# Nanobody mutations against a bacterial UmuC domain-containing protein

The target is a bacterial UmuC domain-containing protein: MFALFDCNCFYISCERVFNPSLEGKPVVVLSNNDGCIVARSPEAKALGIPMGAPYHKYKQQLQNAGAIALSSNYELYGDLSHRFYDVLFASVPEVEIYSIDECFLDLSGFAHLGTDGMMGFCSELREKILKWTGIPTGVGIASTNRQFRTIALRR

The starting nanobody, numbered sequentially along the chain: DVQLVESGGGLVQPGGSLRLSCAYSGSIRGIFAMDWYRQAPGKERELVAGIMFGSDDEADSTNYADSVKGRFTISRDSAKNTVYLQMNSLKPEDTAVYYCNAKLYPNRRRYDYWGQGTQVTVSS

Here is the predicted structure of the unmutated complex.
Amino acid sequence: MFALFDCNCFYISCERVFNPSLEGKPVVVLSNNDGCIVARSPEAKALGIPMGAPYHKYKQQLQNAGAIALSSNYELYGDLSHRFYDVLFASVPEVEIYSIDECFLDLSGFAHLGTDGMMGFCSELREKILKWTGIPTGVGIASTNRQFRTIALRR
Amino acid sequence: DVQLVESGGGLVQPGGSLRLSCAYSGSIRGIFAMDWYRQAPGKERELVAGIMFGSDDEADSTNYADSVKGRFTISRDSAKNTVYLQMNSLKPEDTAVYYCNAKLYPNRRRYDYWGQGTQVTVSS
């Protein structure tokens, strides 16, 4: 049994940790190279703001929606990623990292809890991550790592 | 273990350009960021630029020292396992040994790996 942990919109979630006024607003994070959009909150996606688009092309639409544009903060995202993984490594013997905010957990040592117990463990772990880092996460559970590894390899 | 090989250094006139490359190989799955540092004689090693590998619905995130913003650009080609530093409008104060650095997540006792360095000299 394997769990996939991730944080959709990780850069946005990091920014919201220290600026709660960003909650519920369209937010975009901009590249320090060229000012193109490198992350979009769900509210910004709902406005039709494409990934990689130059900010100046969408500036008026975003401003009309009350949106916030932020420059990317490499050090913040790295620091919160480290804290995110610190919680996981303290809680589970095997973590397979795939990115700054995405990993697989081997739940074989928790099989005696049954599916409901393992879901409960993952829920507690998500709450611990949220408490320690401020980062909300999603989790998916599957009976074998083959399903997750096939999905991860296709990326 | 991760191996890093820098290339592209050399002698260039003020106002000129160079492109540094850092090829990374080995146990590279744990790498989440790649940085360029530089060290001039008698000075401490300093961060020049960094690139954090984006995932899913996020593109790469970059960072620059104030002294190189607008002149230097960090980028990567994941298909070639290579990170680049494009250096434009070079100045004599950019003269240094440039080091590639790969950052790994914290469960490893070794948090990063370094390349051997490549010399950049800006002189008339």

All structures and binding outcomes here are computer predictions rather than measurements.

## CDR1 and CDR2 around target Tyr74 and Ile100

Round 1 mutates Phe53 to Ile and Asp57 to Ser in CDR2, which, per the model, probably impairs recognition of the target. In the starting design, our first template, Phe53 grazes target Ile100, while Asp57 lightly touches target Val38, Ala39, Lys45 and Met51. The mutant cannot be placed reliably, so its contacts offer no explanation. Neither mutation is kept.

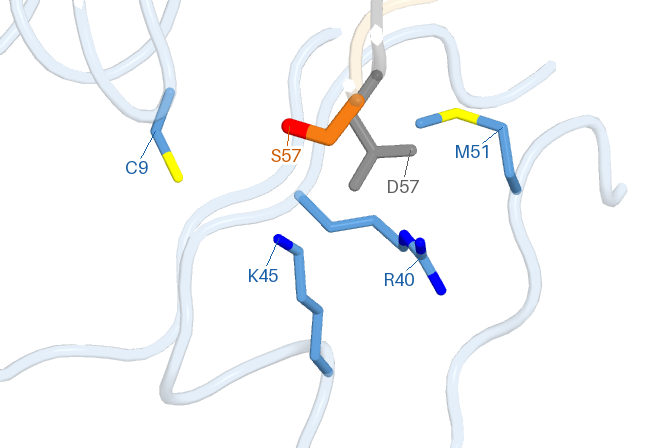
Asp57 to Ser, with the old side chain gray, the new one orange, and target Cys9, Arg40, Lys45 and Met51 blue. Dashes in these pictures mark polar contacts in a single prediction; a bond that most other predictions lack is treated as absent in the text.

Round 2 changes Asp35 to Val in CDR1, and predicted binding is much weaker. Asp35 hydrogen-bonds to target Tyr74, which a valine side chain cannot do. Losing that bond is a plausible cause, though the mutant gives no dependable complex to check. Asp35 stays.

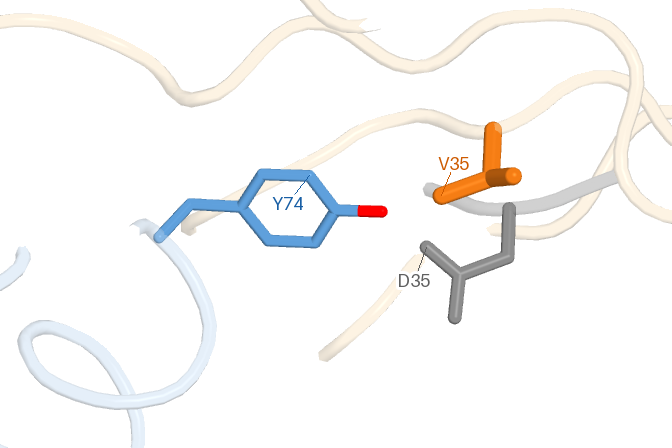
Asp35 to Val, beside target Tyr74.

Following Phe32 to Trp and Asp35 to Gln in round 3, the nanobody is expected to bind more weakly. In the template's CDR1, Phe32 rests against target His82 and Asp35 bonds to target Tyr74. Both replacements are larger and may fit poorly, but the mutant's placement is uncertain and their effects cannot be separated. The template stands.

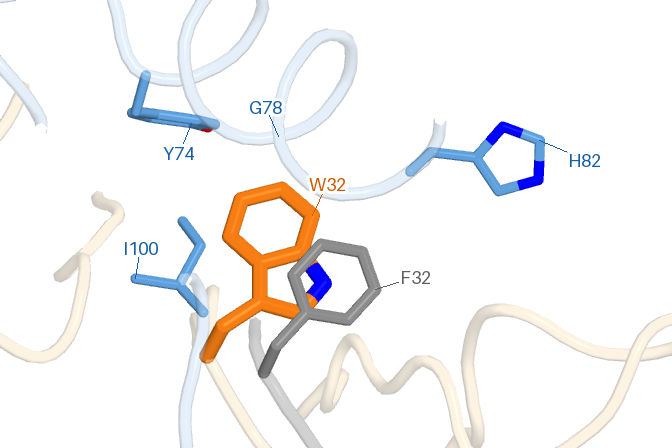
Phe32 to Trp, with target Tyr74, Gly78, His82 and Ile100.

Round 4 substitutes Met52 to Leu in CDR2 and is predicted to outperform the template. Both side chains sit against target Tyr74, Tyr77, Gly78 and Ile100, a largely hydrophobic patch formed by a helix and a loop. With the partners unchanged, one inference is that the branched, less flexible leucine fits this space better. Leu52 joins the template.

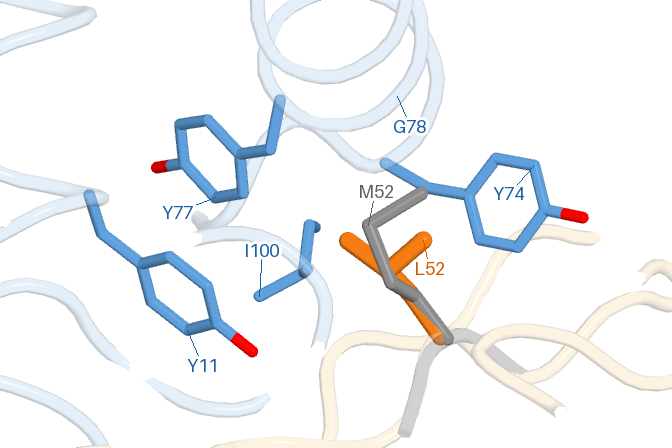
Met52 to Leu, with target Tyr11, Tyr74, Tyr77, Gly78 and Ile100.

## CDR3 and the polar contacts of CDR1 and CDR2

Round 5, Tyr105 to Met in CDR3, probably makes a much worse binder in the model. Tyr105 lies against target His82, Tyr85, Phe89 and Ile97 and hydrogen-bonds to the His82 backbone. Methionine retains only Tyr85 and Ile97, and framework Thr62 and Tyr64 lose their bonds to target Asn33. The site seems to suit a broad ring with a polar tip, and Tyr105 remains.

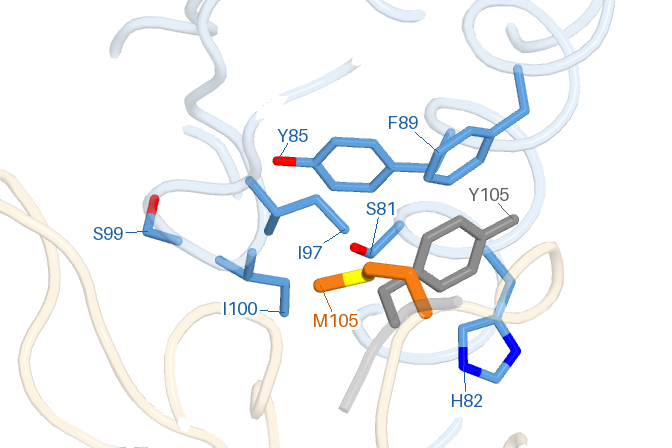
Tyr105 to Met, with target His82, Tyr85, Phe89 and Ile97.

After Asp35 to Ile and Asp57 to Met in round 6, computed binding is much weaker. In this template, Asp35 bonds to target Tyr74 and Asp57 forms salt bridges with target Arg40 and Lys45. Hydrophobic side chains can supply neither interaction, which may explain the result, although no trustworthy bound structure emerges. Both aspartates stay.

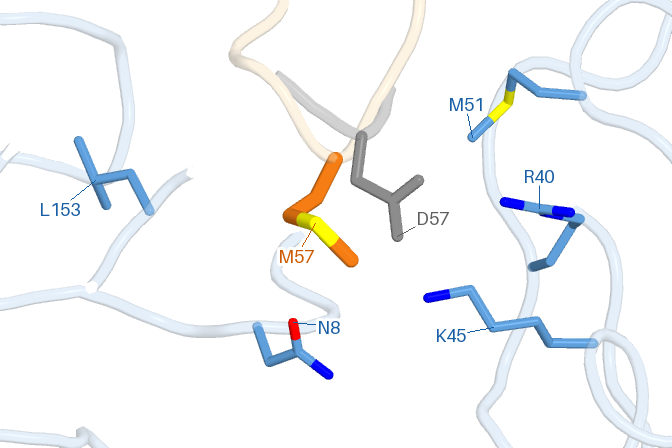
Asp57 to Met, with target Arg40, Lys45 and Met51.

Round 7 pairs Gly30 to Ala with Glu58 to Gln, and the nanobody is predicted to bind more strongly. In CDR2, Glu58 nestles against target Phe10 and Tyr11 and bonds to their backbone, but puts its negative charge near target Asp101. Glutamine preserves those contacts and replaces the likely repulsion with a hydrogen bond to Asp101.

In CDR1, Gly30 skims target Ile97, whereas Ala30 has no lasting contact. Elsewhere, binder Tyr105 leaves target His82 and gains bonds to the backbone of target Ser99 and Ile100. Charge relief is an appealing explanation, but neither mutation is tested alone. Both enter the template.

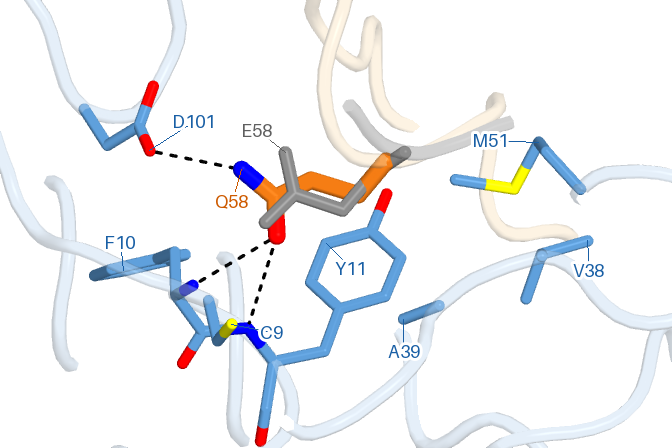
Glu58 to Gln, with target Phe10, Tyr11 and Asp101.

Round 8 takes Gln58 to Tyr, which falls far behind the template in predicted binding. Tyrosine still bonds to target Asp101 and additionally touches target Ala39 and Ile100, but gives up the backbone bonds to target Phe10 and Tyr11. Binder Tyr105 also loses its bond to target Ser99. Extra surface contact apparently cannot compensate, so Gln58 is retained.

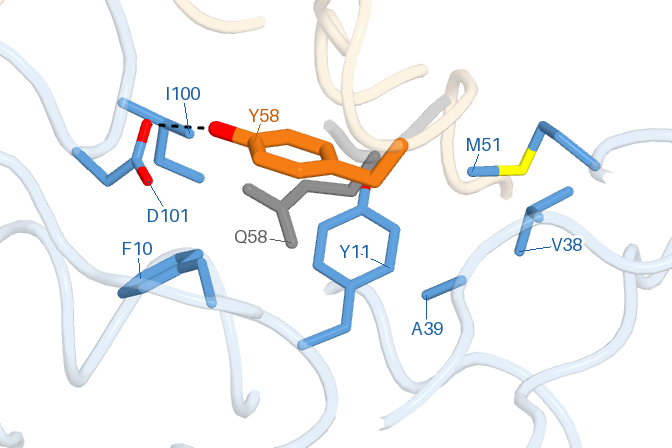
Gln58 to Tyr, with target Phe10, Tyr11, Ala39, Ile100 and Asp101.

## The target's His82 helix and Ile97 strand

Round 9 combines Ala30 to Pro with Asp112 to Asn, and the model points to a better binder. Pro30 settles against target Ile97, where alanine has no persistent contact, and binder Phe32 gains target Gly78. CDR3 position 112 makes no stable target contact either way. Proline may add hydrophobic contact while stiffening CDR1, but removing the charge at 112 could also matter. Both are carried forward.

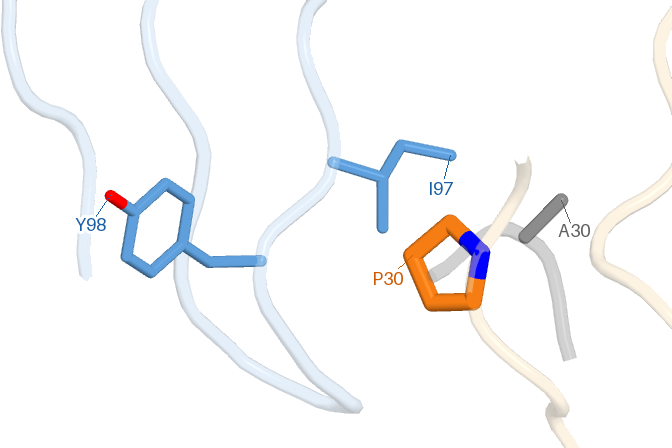
Ala30 to Pro, beside target Ile97 and Tyr98.

Round 10 introduces Phe53 to Asn and Tyr105 to Arg, which the model suggests impairs recognition. Position 53 only brushes target Ile100 in either form. Arg105 gains a salt bridge to target Asp86 and bonds to target His82, but lacks tyrosine's contact with target Tyr85 and its backbone bonds to target Ser99 and Ile100. That looks like a poor trade, though Asn53 may contribute. Neither is adopted.

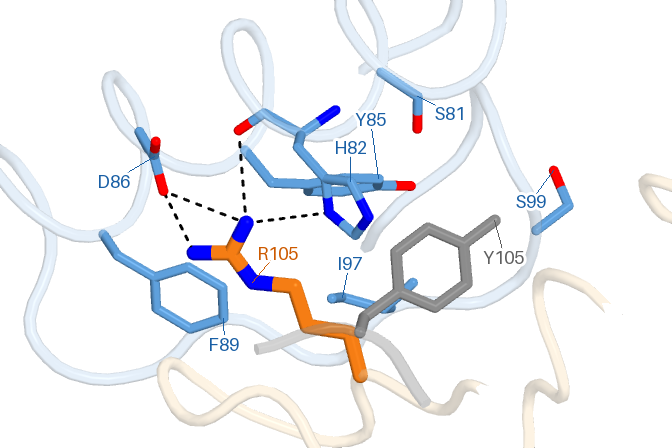
Tyr105 to Arg, with target His82, Tyr85, Asp86, Phe89, Ile97 and Ser99.

After Phe32 to Leu and Phe53 to Lys in round 11, modelled binding is much weaker. Phe32 lies on the target helix at Gly78 and His82, whereas Leu32 meets target Ser99 and Ile100 instead. Lys53, like phenylalanine, hardly reaches Ile100. Glycine leaves an open spot on a helix that a flat ring may cover well, but the added charge could also be responsible. The template is unchanged.

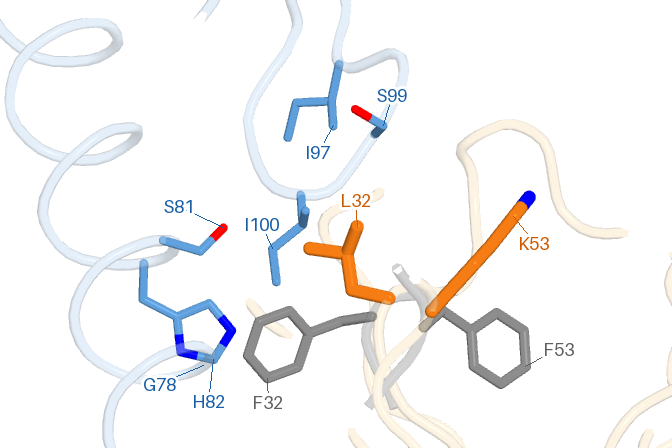
Phe32 to Leu and Phe53 to Lys, with target Gly78, His82, Ser99 and Ile100.

Following Phe32 to Trp and Ser55 to Asp in round 12, the nanobody is expected to bind far more weakly. Trp32 keeps target Gly78 but loses His82. In CDR2, Ser55 only grazes target Ser99 and Asp101; aspartate bonds to Ser99 but brings a like charge close to Asp101. Repulsion, poorer ring fit or both could be at work, and the pair is dropped.

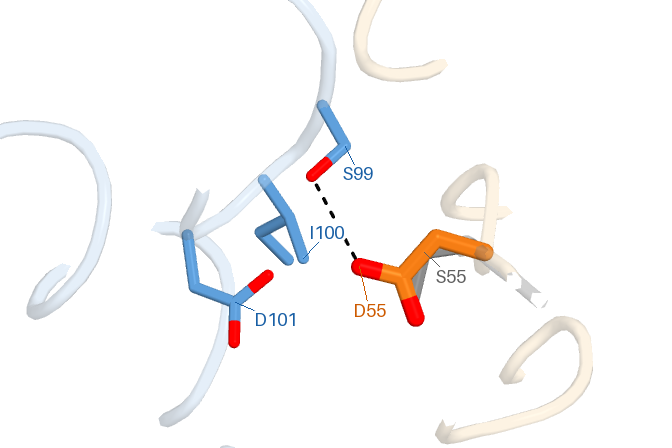
Ser55 to Asp, with target Ser99, Ile100 and Asp101.

## CDR2 around target Phe10, Tyr11 and Tyr74

Round 13 combines Gln58 to Tyr with Asn107 to Arg and is predicted to underperform the template by a wide margin. CDR3 position 107 touches target Phe89 before and after. Tyr58 again forfeits the backbone bonds to target Phe10 and Tyr11, while binder Tyr105 loses those to target Ser99 and Ile100. Round 8 suggests Tyr58 could account for this, leaving the effect of Arg107 unknown. Neither is kept.

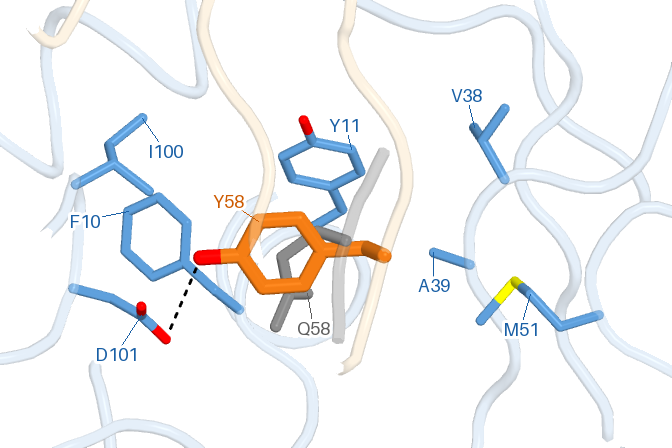
Gln58 to Tyr, with target Phe10, Tyr11, Val38, Ala39 and Asp101.

Round 14, Gln58 to Pro, is modelled as a much worse binder. Proline touches only target Tyr11, with none of glutamine's hydrogen bonds to the target's Phe10 and Tyr11 backbone or to Asp101. Since both a bulky and a compact replacement fare poorly, those backbone bonds seem important, though proline may also distort CDR2. Gln58 stays.

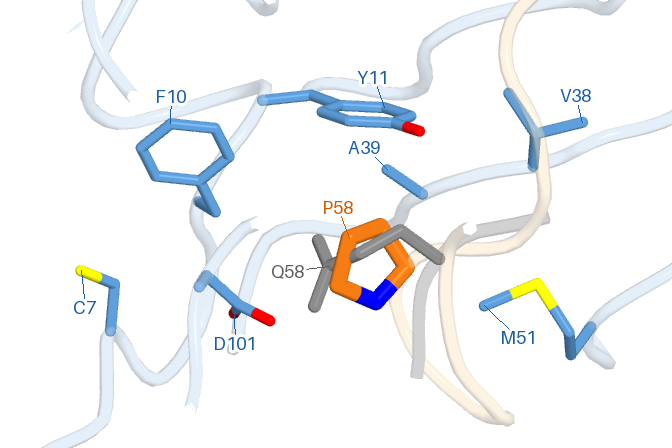
Gln58 to Pro, with target Phe10, Tyr11 and Asp101.

Round 15 changes Gly50 to Asn in CDR2, which, per the model, probably impairs recognition severely. Glycine makes only glancing contact with target Tyr74. Asparagine presses against that residue, and framework Ser61 loses its own packing there. The added side chain may crowd an already snug site, and the template keeps glycine.

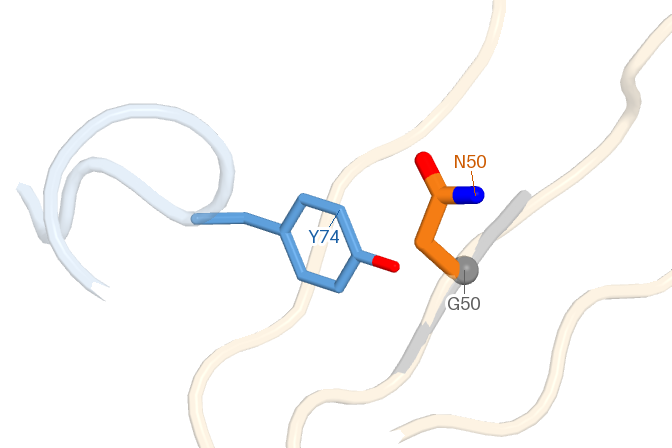
Gly50 to Asn, beside target Tyr74.

After Leu52 to Tyr in round 16, predicted binding is much weaker. Tyrosine retains target Tyr74, Gly78 and Ile100 but loses Tyr77. Binder Phe32 shifts from target Gly78 to Ser99 and Ile100, and binder Gln58 loses its bond to the target Tyr11 backbone. The ring is probably too bulky for a space that accepts methionine and favors leucine. Leu52 remains.

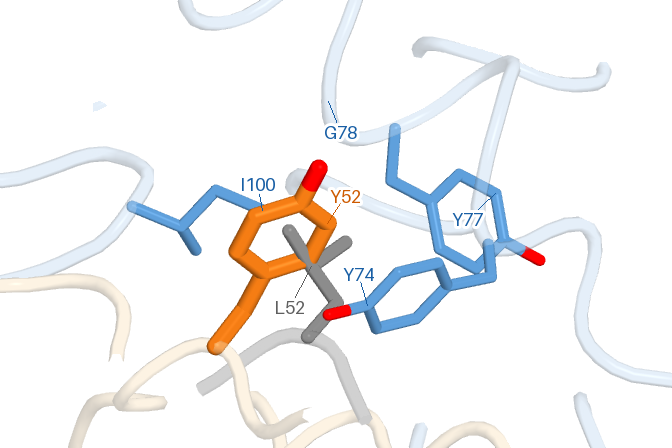
Leu52 to Tyr, with target Tyr74, Tyr77, Gly78 and Ile100.

Following Asp57 to Leu in round 17, the nanobody is computed to bind far more weakly. Here Asp57 only brushes target Val38 and Met51, and leucine only Met51, so direct contacts explain little. Neighboring Gln58 loses its bond to the target Phe10 backbone, hinting that aspartate helps shape CDR2. The mutation is discarded.

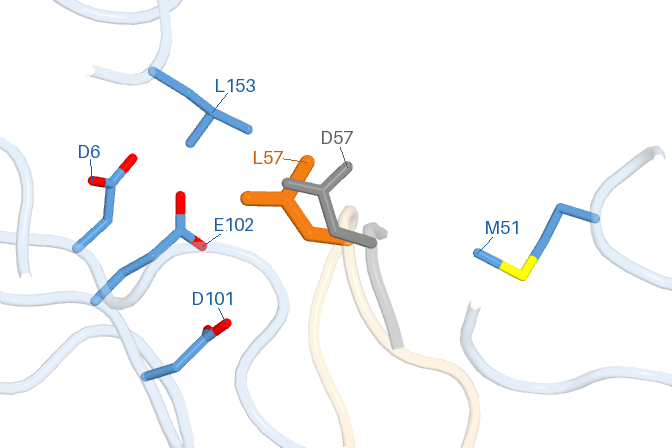
Asp57 to Leu, with target Met51, Asp101 and Glu102.

## The whole interface

The best design overall comes from round 9 and is predicted to bind far better than the start. Its net mutations are Gly30 to Pro, Met52 to Leu, Glu58 to Gln and Asp112 to Asn.

Its sequence: DVQLVESGGGLVQPGGSLRLSCAYSGSIRPIFAMDWYRQAPGKERELVAGILFGSDDQADSTNYADSVKGRFTISRDSAKNTVYLQMNSLKPEDTAVYYCNAKLYPNRRRYNYWGQGTQVTVSS

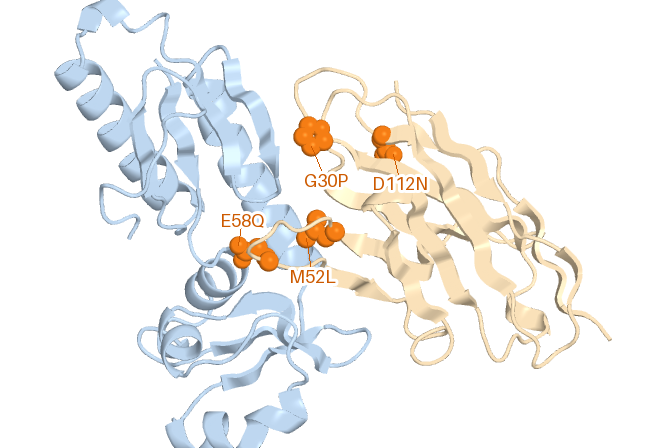
The final complex, with the target pale blue, the binder pale orange and side chains that differ from the start as orange spheres.

Along the target helix from Tyr74 to His82, the predictions favor a medium-sized hydrophobic leucine at binder position 52, a phenylalanine ring at 32, a hydrogen-bonding aspartate at 35 and glycine at 50. At 58 they favor neutral glutamine, which bonds to both the target's Phe10 and Tyr11 backbone and its Asp101. At 105 they favor tyrosine, lying against target Tyr85 and Ile97 while bonding to the backbone of Ser99 and Ile100.

Binder Pro30 adds contact with target Ile97, although its benefit is not separated from that of Asn112. Binder Ala59 and framework Ser61 through Tyr64 extend the interface to target Tyr11, Asn32, Asn33, Val38 and Tyr74, but their preferences are untested.

The predictions argue against extra bulk at 50, 52 or 58, hydrophobic replacements for Asp35 or Asp57, and giving up the ring at 105. More tentatively, they discourage acidic side chains at 55 or 58, near target Asp101. At this interface, they generally favor preserving hydrogen bonds to the target backbone over gaining contact at their expense.